Student: The target is a nitroreductase family deazaflavin-dependent oxidoreductase from Actinomycetota.

Target sequence: MGDHSEQFRAYLAGHRRNPLTTTLTGARVLNAFQVPWFRIAPPRGFGVLTTVGRKTGKTRRTCVRVIRNGEKVFLVSLTGSGAAWFLNVKANPRVRLRMRGGGFDGLAREITDPAMIEEGRRIYSTTVNPFDHLEYRMHRTGTPTDEKIRAMHEKWYTDGTPVVIELSAGR

Starting minibinder sequence: GEELSEEEAEELARVLEEMAEVRREMKRSGLGSPADAMAIYTHLLAAGLTPREALEEAREILRDYRRRR

Computed backbone of the complex, before any changes:
């Protein structure tokens, strides 16, 4: 969630811009702030995924949409192998997820079996949280509705690469 | 470099103070949990909205969510 769609940029063009983010220095400050804040207080349906960098061996953190059902958490790589976190998961499935409810260790994997694909599709696509309304504005035009948000998530799940994290006991 | 300049530190301090006030306002409003509200607000700030616009847009987003419940 760091990329801004053309629709969201058009939305921003109709608003007065924050002086902090109209300079390179200001943008650096906000970006350095955002991930630590979301690790402390993640919104519903959103989390910070920690993976091991496949080339460096060091931890890497990414904000992702995550929808939990029991001991499973569903998420999607919108660009499949184009996302560094997805490649990191393929190389090392041990991850940590900070989300509403706490921090969890887990094992992440690409979903390939039909039953899990359908379970994930249902959970990922039909859940609507407050942050999804913001995400809709970032990727579409018009006022979001639950139906439009579900359709957007359905398309993301169908067109992207679904991933499941099987959580262990929280710490 | 990787350390903040004096000007950058001053801007960050202003942003943090505004975020604290926004959190208090969102708590008073009852529109949703402070965690959801702050995530929306900080994301809008990072995307380039001014603090005033980010606050107003965050409120509208939360109202839209509530209306569809």
């Amino acid at each position: 969630m760091g990329d801004h769609s053309e629709q969201f940029r058009a939305y921003l063009a109709g608003h007065r811009r924050n002086p902090l983010t109209t300079t390179l220095t200001g943008a650096r400050v906000l970006n350095a702030f955002q991930v630590p804040w979301f690790r402390i207080a993640p919104p519903r349906g959103f989390g910070v995924l920690t993976t091991v960098g496949r080339k460096t061996g060091k931890t890497r953190r990414t904000c992702v949409r995550v929808i939990r059902n029991g001991e499973k958490v569903f998420l999607v790589s919108l660009t499949g192998s184009g996302a560094a976190w997805f490649l990191n998961v393929k190389a090392n499935p041990r991850v940590r997820l900070r989300m509403r409810g706490g921090g969890f260790d887990g094992l992440a994997r690409e979903i390939t079996d039909p039953a899990m694909i359908e379970e994930g599709r249902r959970i990922y696509s039909t859940t609507v949280n407050p942050f999804d309304h913001l995400e809709y504005r970032m990727h579409r035009t018009g006022t979001p509705t639950d139906e439009k948000i579900r359709a957007m998530h359905e398309k993301w799940y169908t067109d992207g690469t679904p991933v499941v994290i099987e959580l262990s006991a929280g710490r | 470099g990787e350390e903040l300049s004096e000007e950058e530190a001053e801007e960050l301090a202003r942003v943090l103070e505004e975020m604290a006030e926004v959190r208090r306002e969102m708590k008073r409003s009852g529109l949703g949990s402070p965690a959801d509200a702050m995530a929306i607000y900080t994301h809008l700030l990072a995307a380039g909205l001014t603090p005033r616009e980010a606050l107003e847009e965050a409120r509208e987003i939360l109202r839209d969510y509530r209306r569809r419940r």

Tutor: Every structure here, and every gain, loss or tie in binding, is a computed estimate rather than a measurement.

Student: Is H to R at position 43, with E to A at position 53, harmful or helpful?

Tutor: Helpful, the predictions say, so this variant becomes the baseline. In the binder's second helix, R43 keeps histidine's contacts with target F131, L134 and M138 but gives up M1 and a hydrogen bond to Q34. In the third helix, A53 largely withdraws from target H15 and R16, while binder L49 meets H15 and T50 gains a backbone hydrogen bond with R16. Either mutation could be responsible.

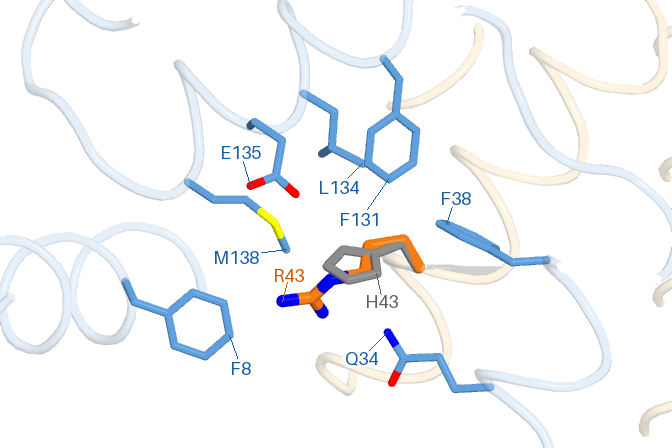
H to R at position 43, with the old side chain gray, the new one orange and target residues, including F131, L134 and M138, blue. Throughout, dashed lines are the polar contacts of just the one model drawn; the text follows the consensus of the predictions, so the two can differ.

Student: Does the variant with S to D at position 33 bind more tightly than the baseline?

Tutor: Yes, more tightly in the model, and it is kept. This loop position trades a hydrogen bond to target R100 for a salt bridge. A negative charge probably suits the positive arginine better than a neutral hydroxyl does.

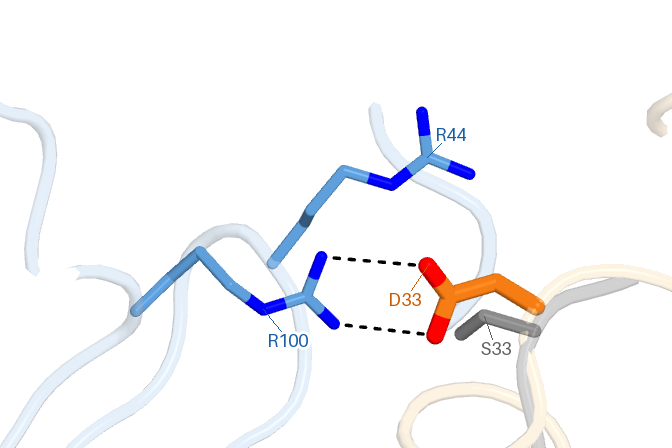
S to D at position 33, with target R44 and R100.

Student: Weaker or stronger: the binder with M to V at position 26?

Tutor: Neither, by prediction, so the baseline stands. This first-helix position makes no lasting contact with the target as methionine or valine, which may be why it matters little.

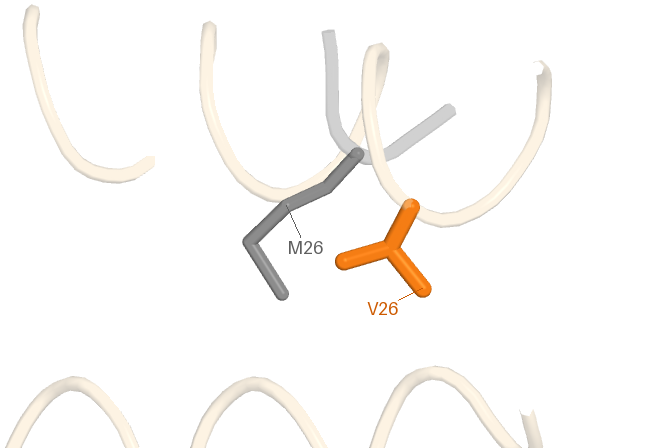
M to V at position 26, with no target residue near enough to show.

Student: If the baseline acquires A to R at position 39, which way does binding move?

Tutor: Steeply downward, the model suggests. In the second helix, A39 nestles against target F38, P43 and F131, whereas the arginine variant cannot be placed reliably. That hydrophobic patch probably resists burying a charge. Alanine stays.

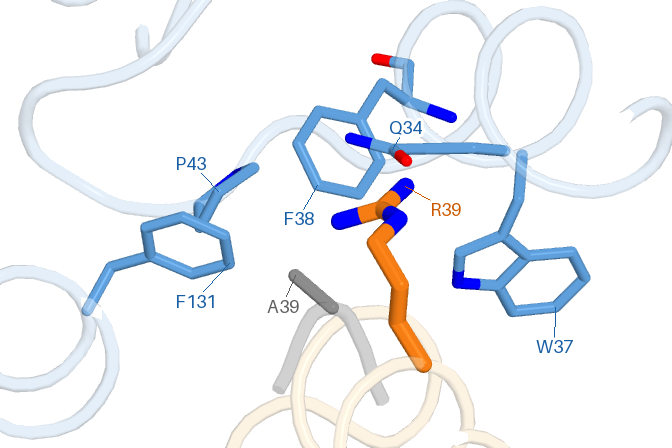
A to R at position 39, overlaid on the baseline pose near target F38, P43 and F131.

Student: Good or bad for binding: R to A at position 23, M to V at position 26, R to K at position 59 and R to Q at position 68?

Tutor: Good, as computed, and all four carry forward. Near the end of the third helix, Q68 keeps arginine's contact with target T145 and hydrogen bond to the P144 backbone, and adds a bond to the D146 backbone. The other new residues have no stable target contact. Q68 is thus a plausible contributor, though its effect is not isolated.

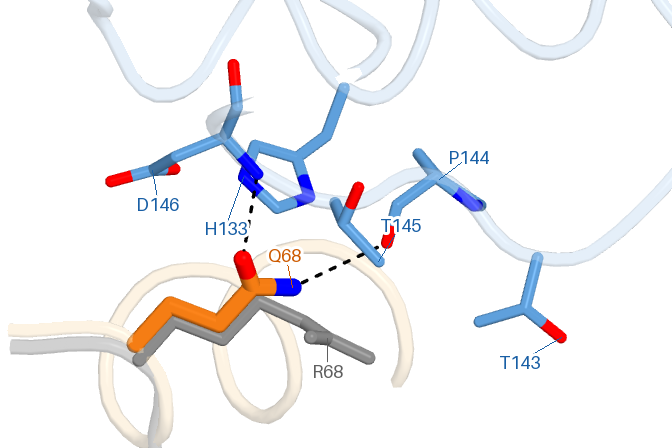
R to Q at position 68, with target P144, T145 and D146.

Student: Is it harmful or helpful to combine E to Q at position 2, E to R at position 8, L to A at position 49 and Y to H at position 65?

Tutor: Harmful, according to the prediction, so none is kept. Binder E8, in the first helix, has a salt bridge with target R28 and rests on T25 and V29. Arginine loses the bridge and most of that packing, which may explain the decline. But Q2 also loses a faint contact with target R28, and A49 exchanges packing on target H15 for a backbone bond to N18. H65 retains tyrosine's partners and adds a hydrogen bond to the target's V128 backbone.

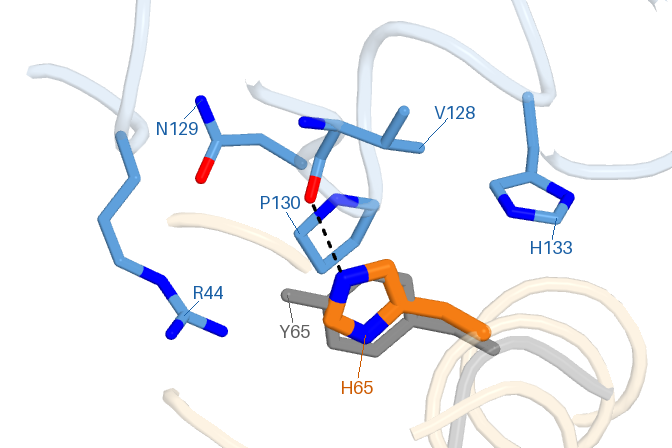
Y to H at position 65, with target V128, N129, P130 and H133.

Student: With D to R at position 33 and L to V at position 49, does the variant bind more tightly than the baseline?

Tutor: No, it is predicted to bind less tightly and is dropped. R33 puts a positive charge beside target R44 and R100, and the salt bridges to R100 from binder positions 33 and 36 disappear. V49 still meets target H15, so repulsion seems the likelier cause.

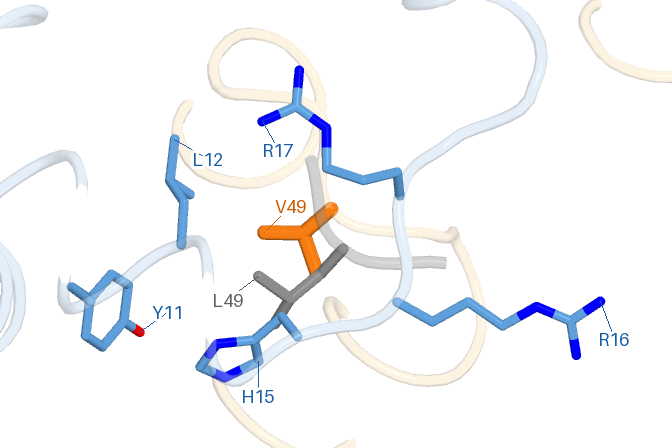
L to V at position 49, with target H15, R16 and R17.

Student: Weaker or stronger: L to T at position 45 with G to N at position 48?

Tutor: Weaker in the model, so the baseline holds. At the end of the second helix, position 45 loses its backbone hydrogen bond to target T21. In the following loop, N48 preserves glycine's backbone bond with target N18. The helix end may sit differently, but either mutation could cause that.

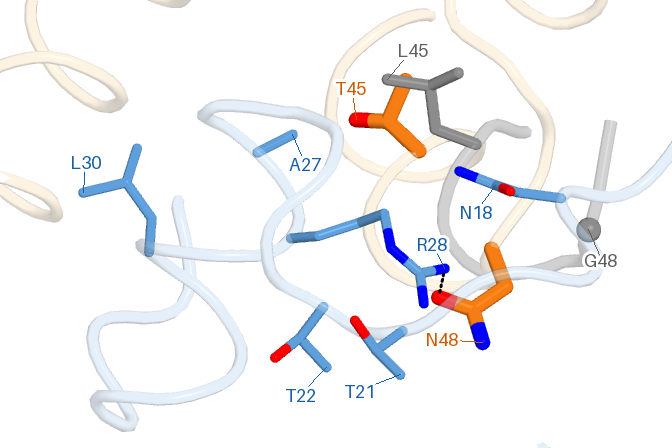
L to T at position 45 and G to N at position 48, with target N18, T21 and T22.

Student: Suppose the baseline gains A to V at position 35 and G to R at position 48. Where does binding go?

Tutor: Upward, by prediction, and this is the new baseline. In the second helix, V35 settles against target A41 and P43, which alanine only grazes. R48 keeps the backbone bond with target N18, lies along R17, T21 and T22, and hydrogen bonds to the T21 backbone. The added contacts at these positions apparently outweigh the like charge of target R17 nearby.

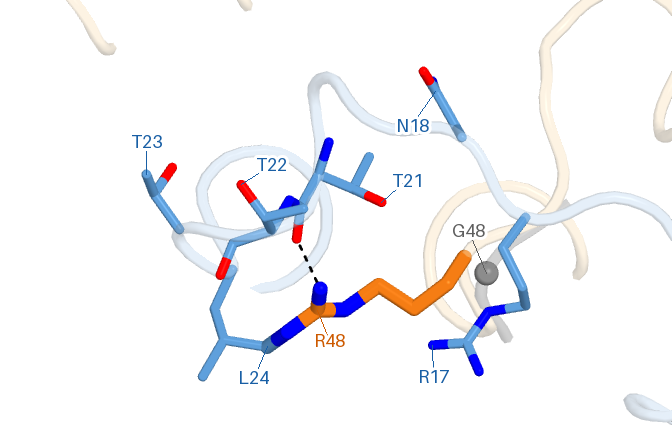
G to R at position 48, with target R17, N18, T21 and T22.

Student: Good or bad: D to Y at position 33, R to I at position 43, A to R at position 47 and P to H at position 51?

Tutor: Bad for predicted binding, so all are discarded. Y33 leans on target R44 and P130 but forfeits the salt bridge to R100. I43 no longer reaches target M138, and H51 loses proline's contact with target N18. R47 keeps target F8 and adds target L12 and a backbone bond to R17, seemingly too little to compensate.

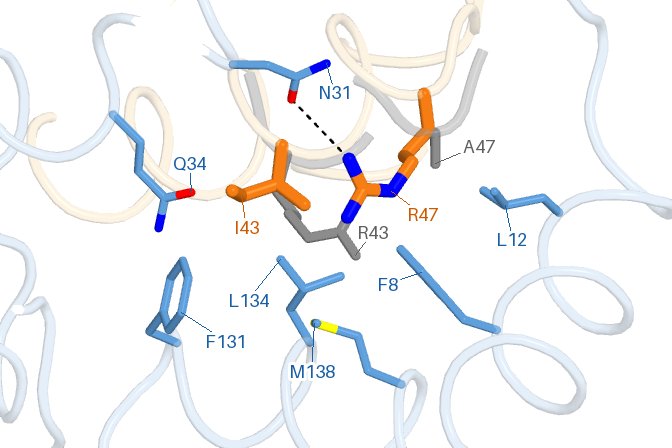
R to I at position 43 and A to R at position 47, with target F8, L12, F131, L134 and M138.

Student: Is Y to L at position 65 harmful or helpful?

Tutor: Very harmful, the model indicates, so tyrosine stays. From the third helix, its ring lies against target V128, N129, P130 and H133, and with leucine no dependable binding arrangement emerges. Since histidine keeps those contacts, a flat ring with a polar group may be what fits.

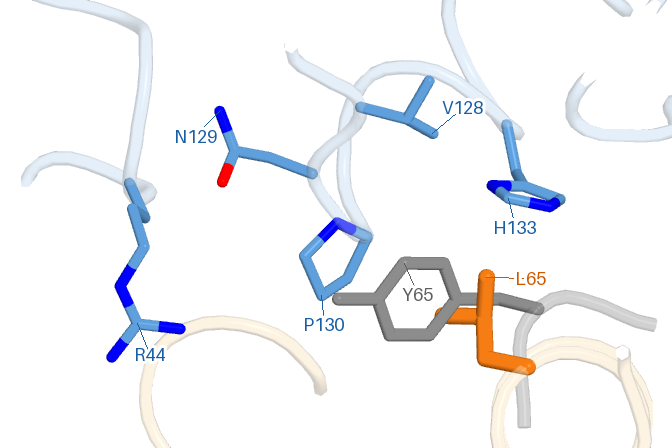
Y to L at position 65, with target V128, N129, P130 and H133.

Student: Does R to G at position 43, with Q to K at position 68, give tighter binding than the baseline?

Tutor: No, the expected binding is looser, and neither is kept. Glycine abandons target F131 and M138, only brushes L134, and may also destabilize the helix. K68 bonds to the target's P144 backbone in place of glutamine's contacts with T145 and D146. Binder R48 loses its hydrogen bonds too.

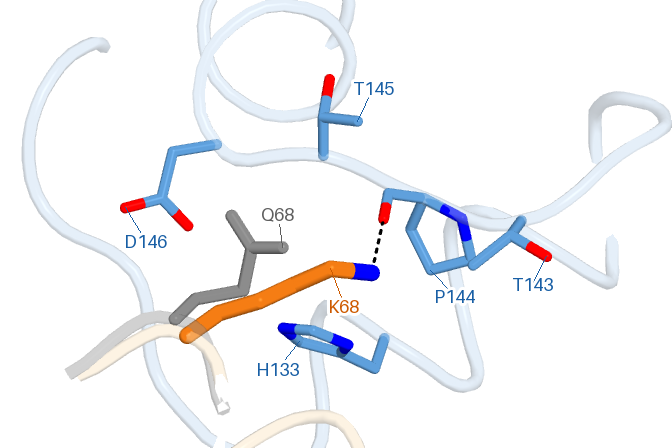
Q to K at position 68, with target P144, T145 and D146.

Student: Weaker or stronger: the binder with L to V at position 4 and L to Q at position 62?

Tutor: Weaker, as computed, so both leucines remain. Position 4, in the opening loop, loses a marginal contact with target A32, and third-helix position 62 skims target P130 either way. Some packing is lost elsewhere, at target L30, W37 and P43, but the mutated residues' own contacts do not explain the result.

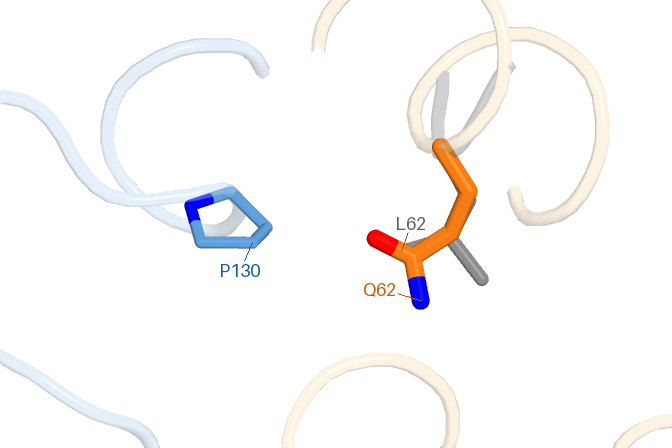
L to Q at position 62, with target P130.

Student: If the baseline takes R to L at position 48 and R to E at position 69, which way does binding move?

Tutor: Far downward in the prediction, with no trustworthy placement, so both arginines stay. Leucine cannot make a side-chain hydrogen bond to the target's T21 backbone. At the binder's tip, glutamate replaces the salt-bridge partner of target D146 with a like charge. Either or both could matter.

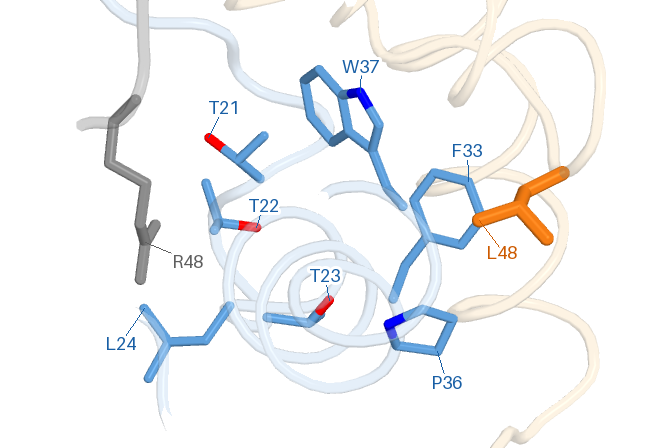
R to L at position 48, overlaid on the baseline pose with target T21, T22 and T23.

Student: Good or bad for binding: A to L at position 39?

Tutor: Neither good nor bad in the model, so the baseline keeps alanine. Leucine holds target W37, P43 and F131 and adds F38 and F46, but binder R43 and R48 lose some contacts, perhaps cancelling the gain. With room for leucine, arginine's trouble here looks more like charge than bulk alone.

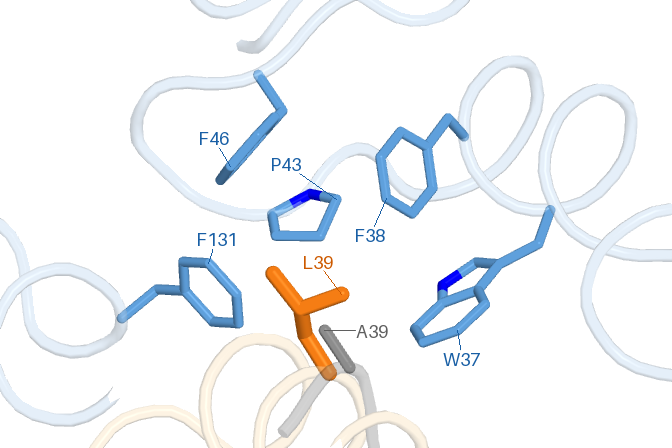
A to L at position 39, with target W37, F38, P43, F46 and F131.

Student: Is L to F at position 12, with L to N at position 62, harmful or helpful?

Tutor: Severely harmful, by prediction, and neither carries forward. First-helix position 12 still meets target V29 and F33, and position 62 still grazes P130, so these contacts explain little. Elsewhere, binder E2 loses its salt bridge with target R28, and packing at target W37 and P43 diminishes. Both variants with a polar residue at position 62 fare worse, hinting that L62 supports the binder's fold, though neither isolates it.

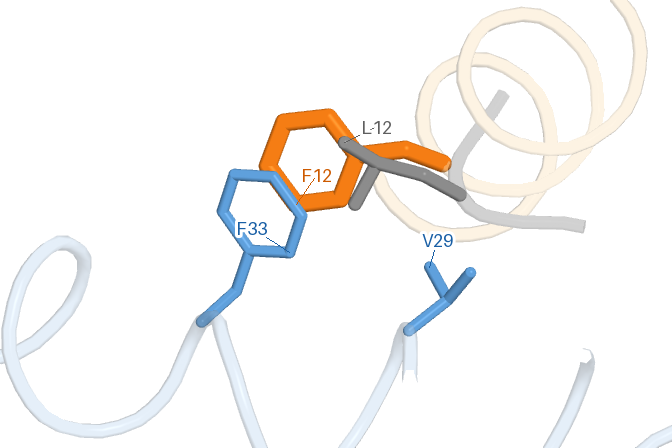
L to F at position 12, with target V29 and F33.

Student: Does the variant with R to M at position 48 and P to Y at position 51 bind more tightly than the baseline?

Tutor: No, much less tightly in the model, which finds no convincing fit, so it is set aside. Methionine lacks arginine's hydrogen-bond donors for the target's T21 backbone. Tyrosine replaces a proline that touches target N18 and may shape the start of the third helix. Their effects cannot be separated.

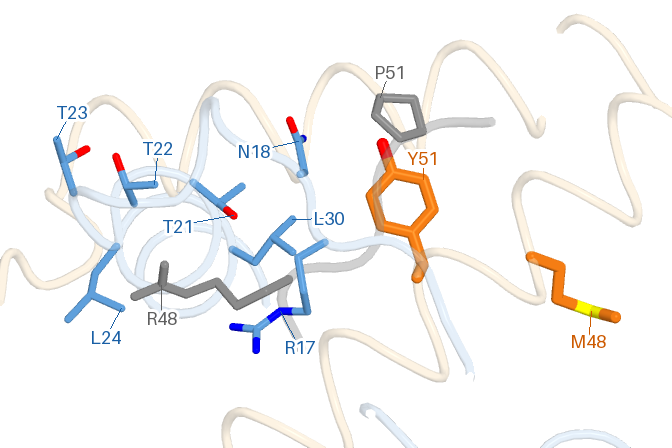
R to M at position 48 and P to Y at position 51, overlaid on the baseline pose with target R17, N18 and T21.

Student: Which design is best overall?

Tutor: The current baseline, predicted to bind far better than the start. It carries A23, V26, D33, V35, R43, R48, A53, K59 and Q68.

Final sequence: GEELSEEEAEELARVLEEMAEVAREVKRSGLGDPVDAMAIYTRLLAARLTPRAALEEAKEILRDYRRQR

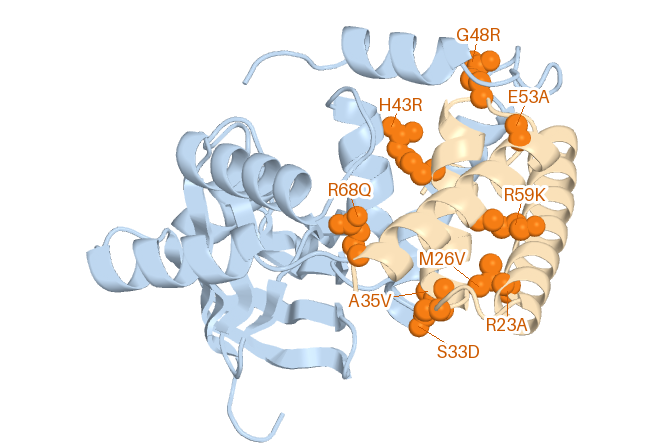
The final complex, with the target pale blue, the binder pale orange and side chains that differ from the start as orange spheres.

Student: What does this target want from a binder?

Tutor: The predictions favor a hydrophobic center bordered by matched charges. Binder L12, L16 and M19 cover target V29, F33 and W37, while V35, A39, I40 and the long side chain of R43 span the surface from target A41 and P43 to F131, L134 and M138. Position 39 accepts alanine or leucine, and position 65 favors tyrosine's ring against target P130 and H133.

Around that center, acidic binder residues face target arginines: E8 pairs with R28, D33 and D36 with R100, and E57 and D64 with R137. Binder R48 and Q68 hydrogen bond to the target's backbone, and R69 pairs with target D146, although the evidence for these three comes from combined mutations.

The predictions argue most directly against arginine at position 39 and leucine at 65. Less certainly, they disfavor reversed charges at 8, 33 or 69, glycine at 43, nonpolar replacements for R48 and polar ones for L62.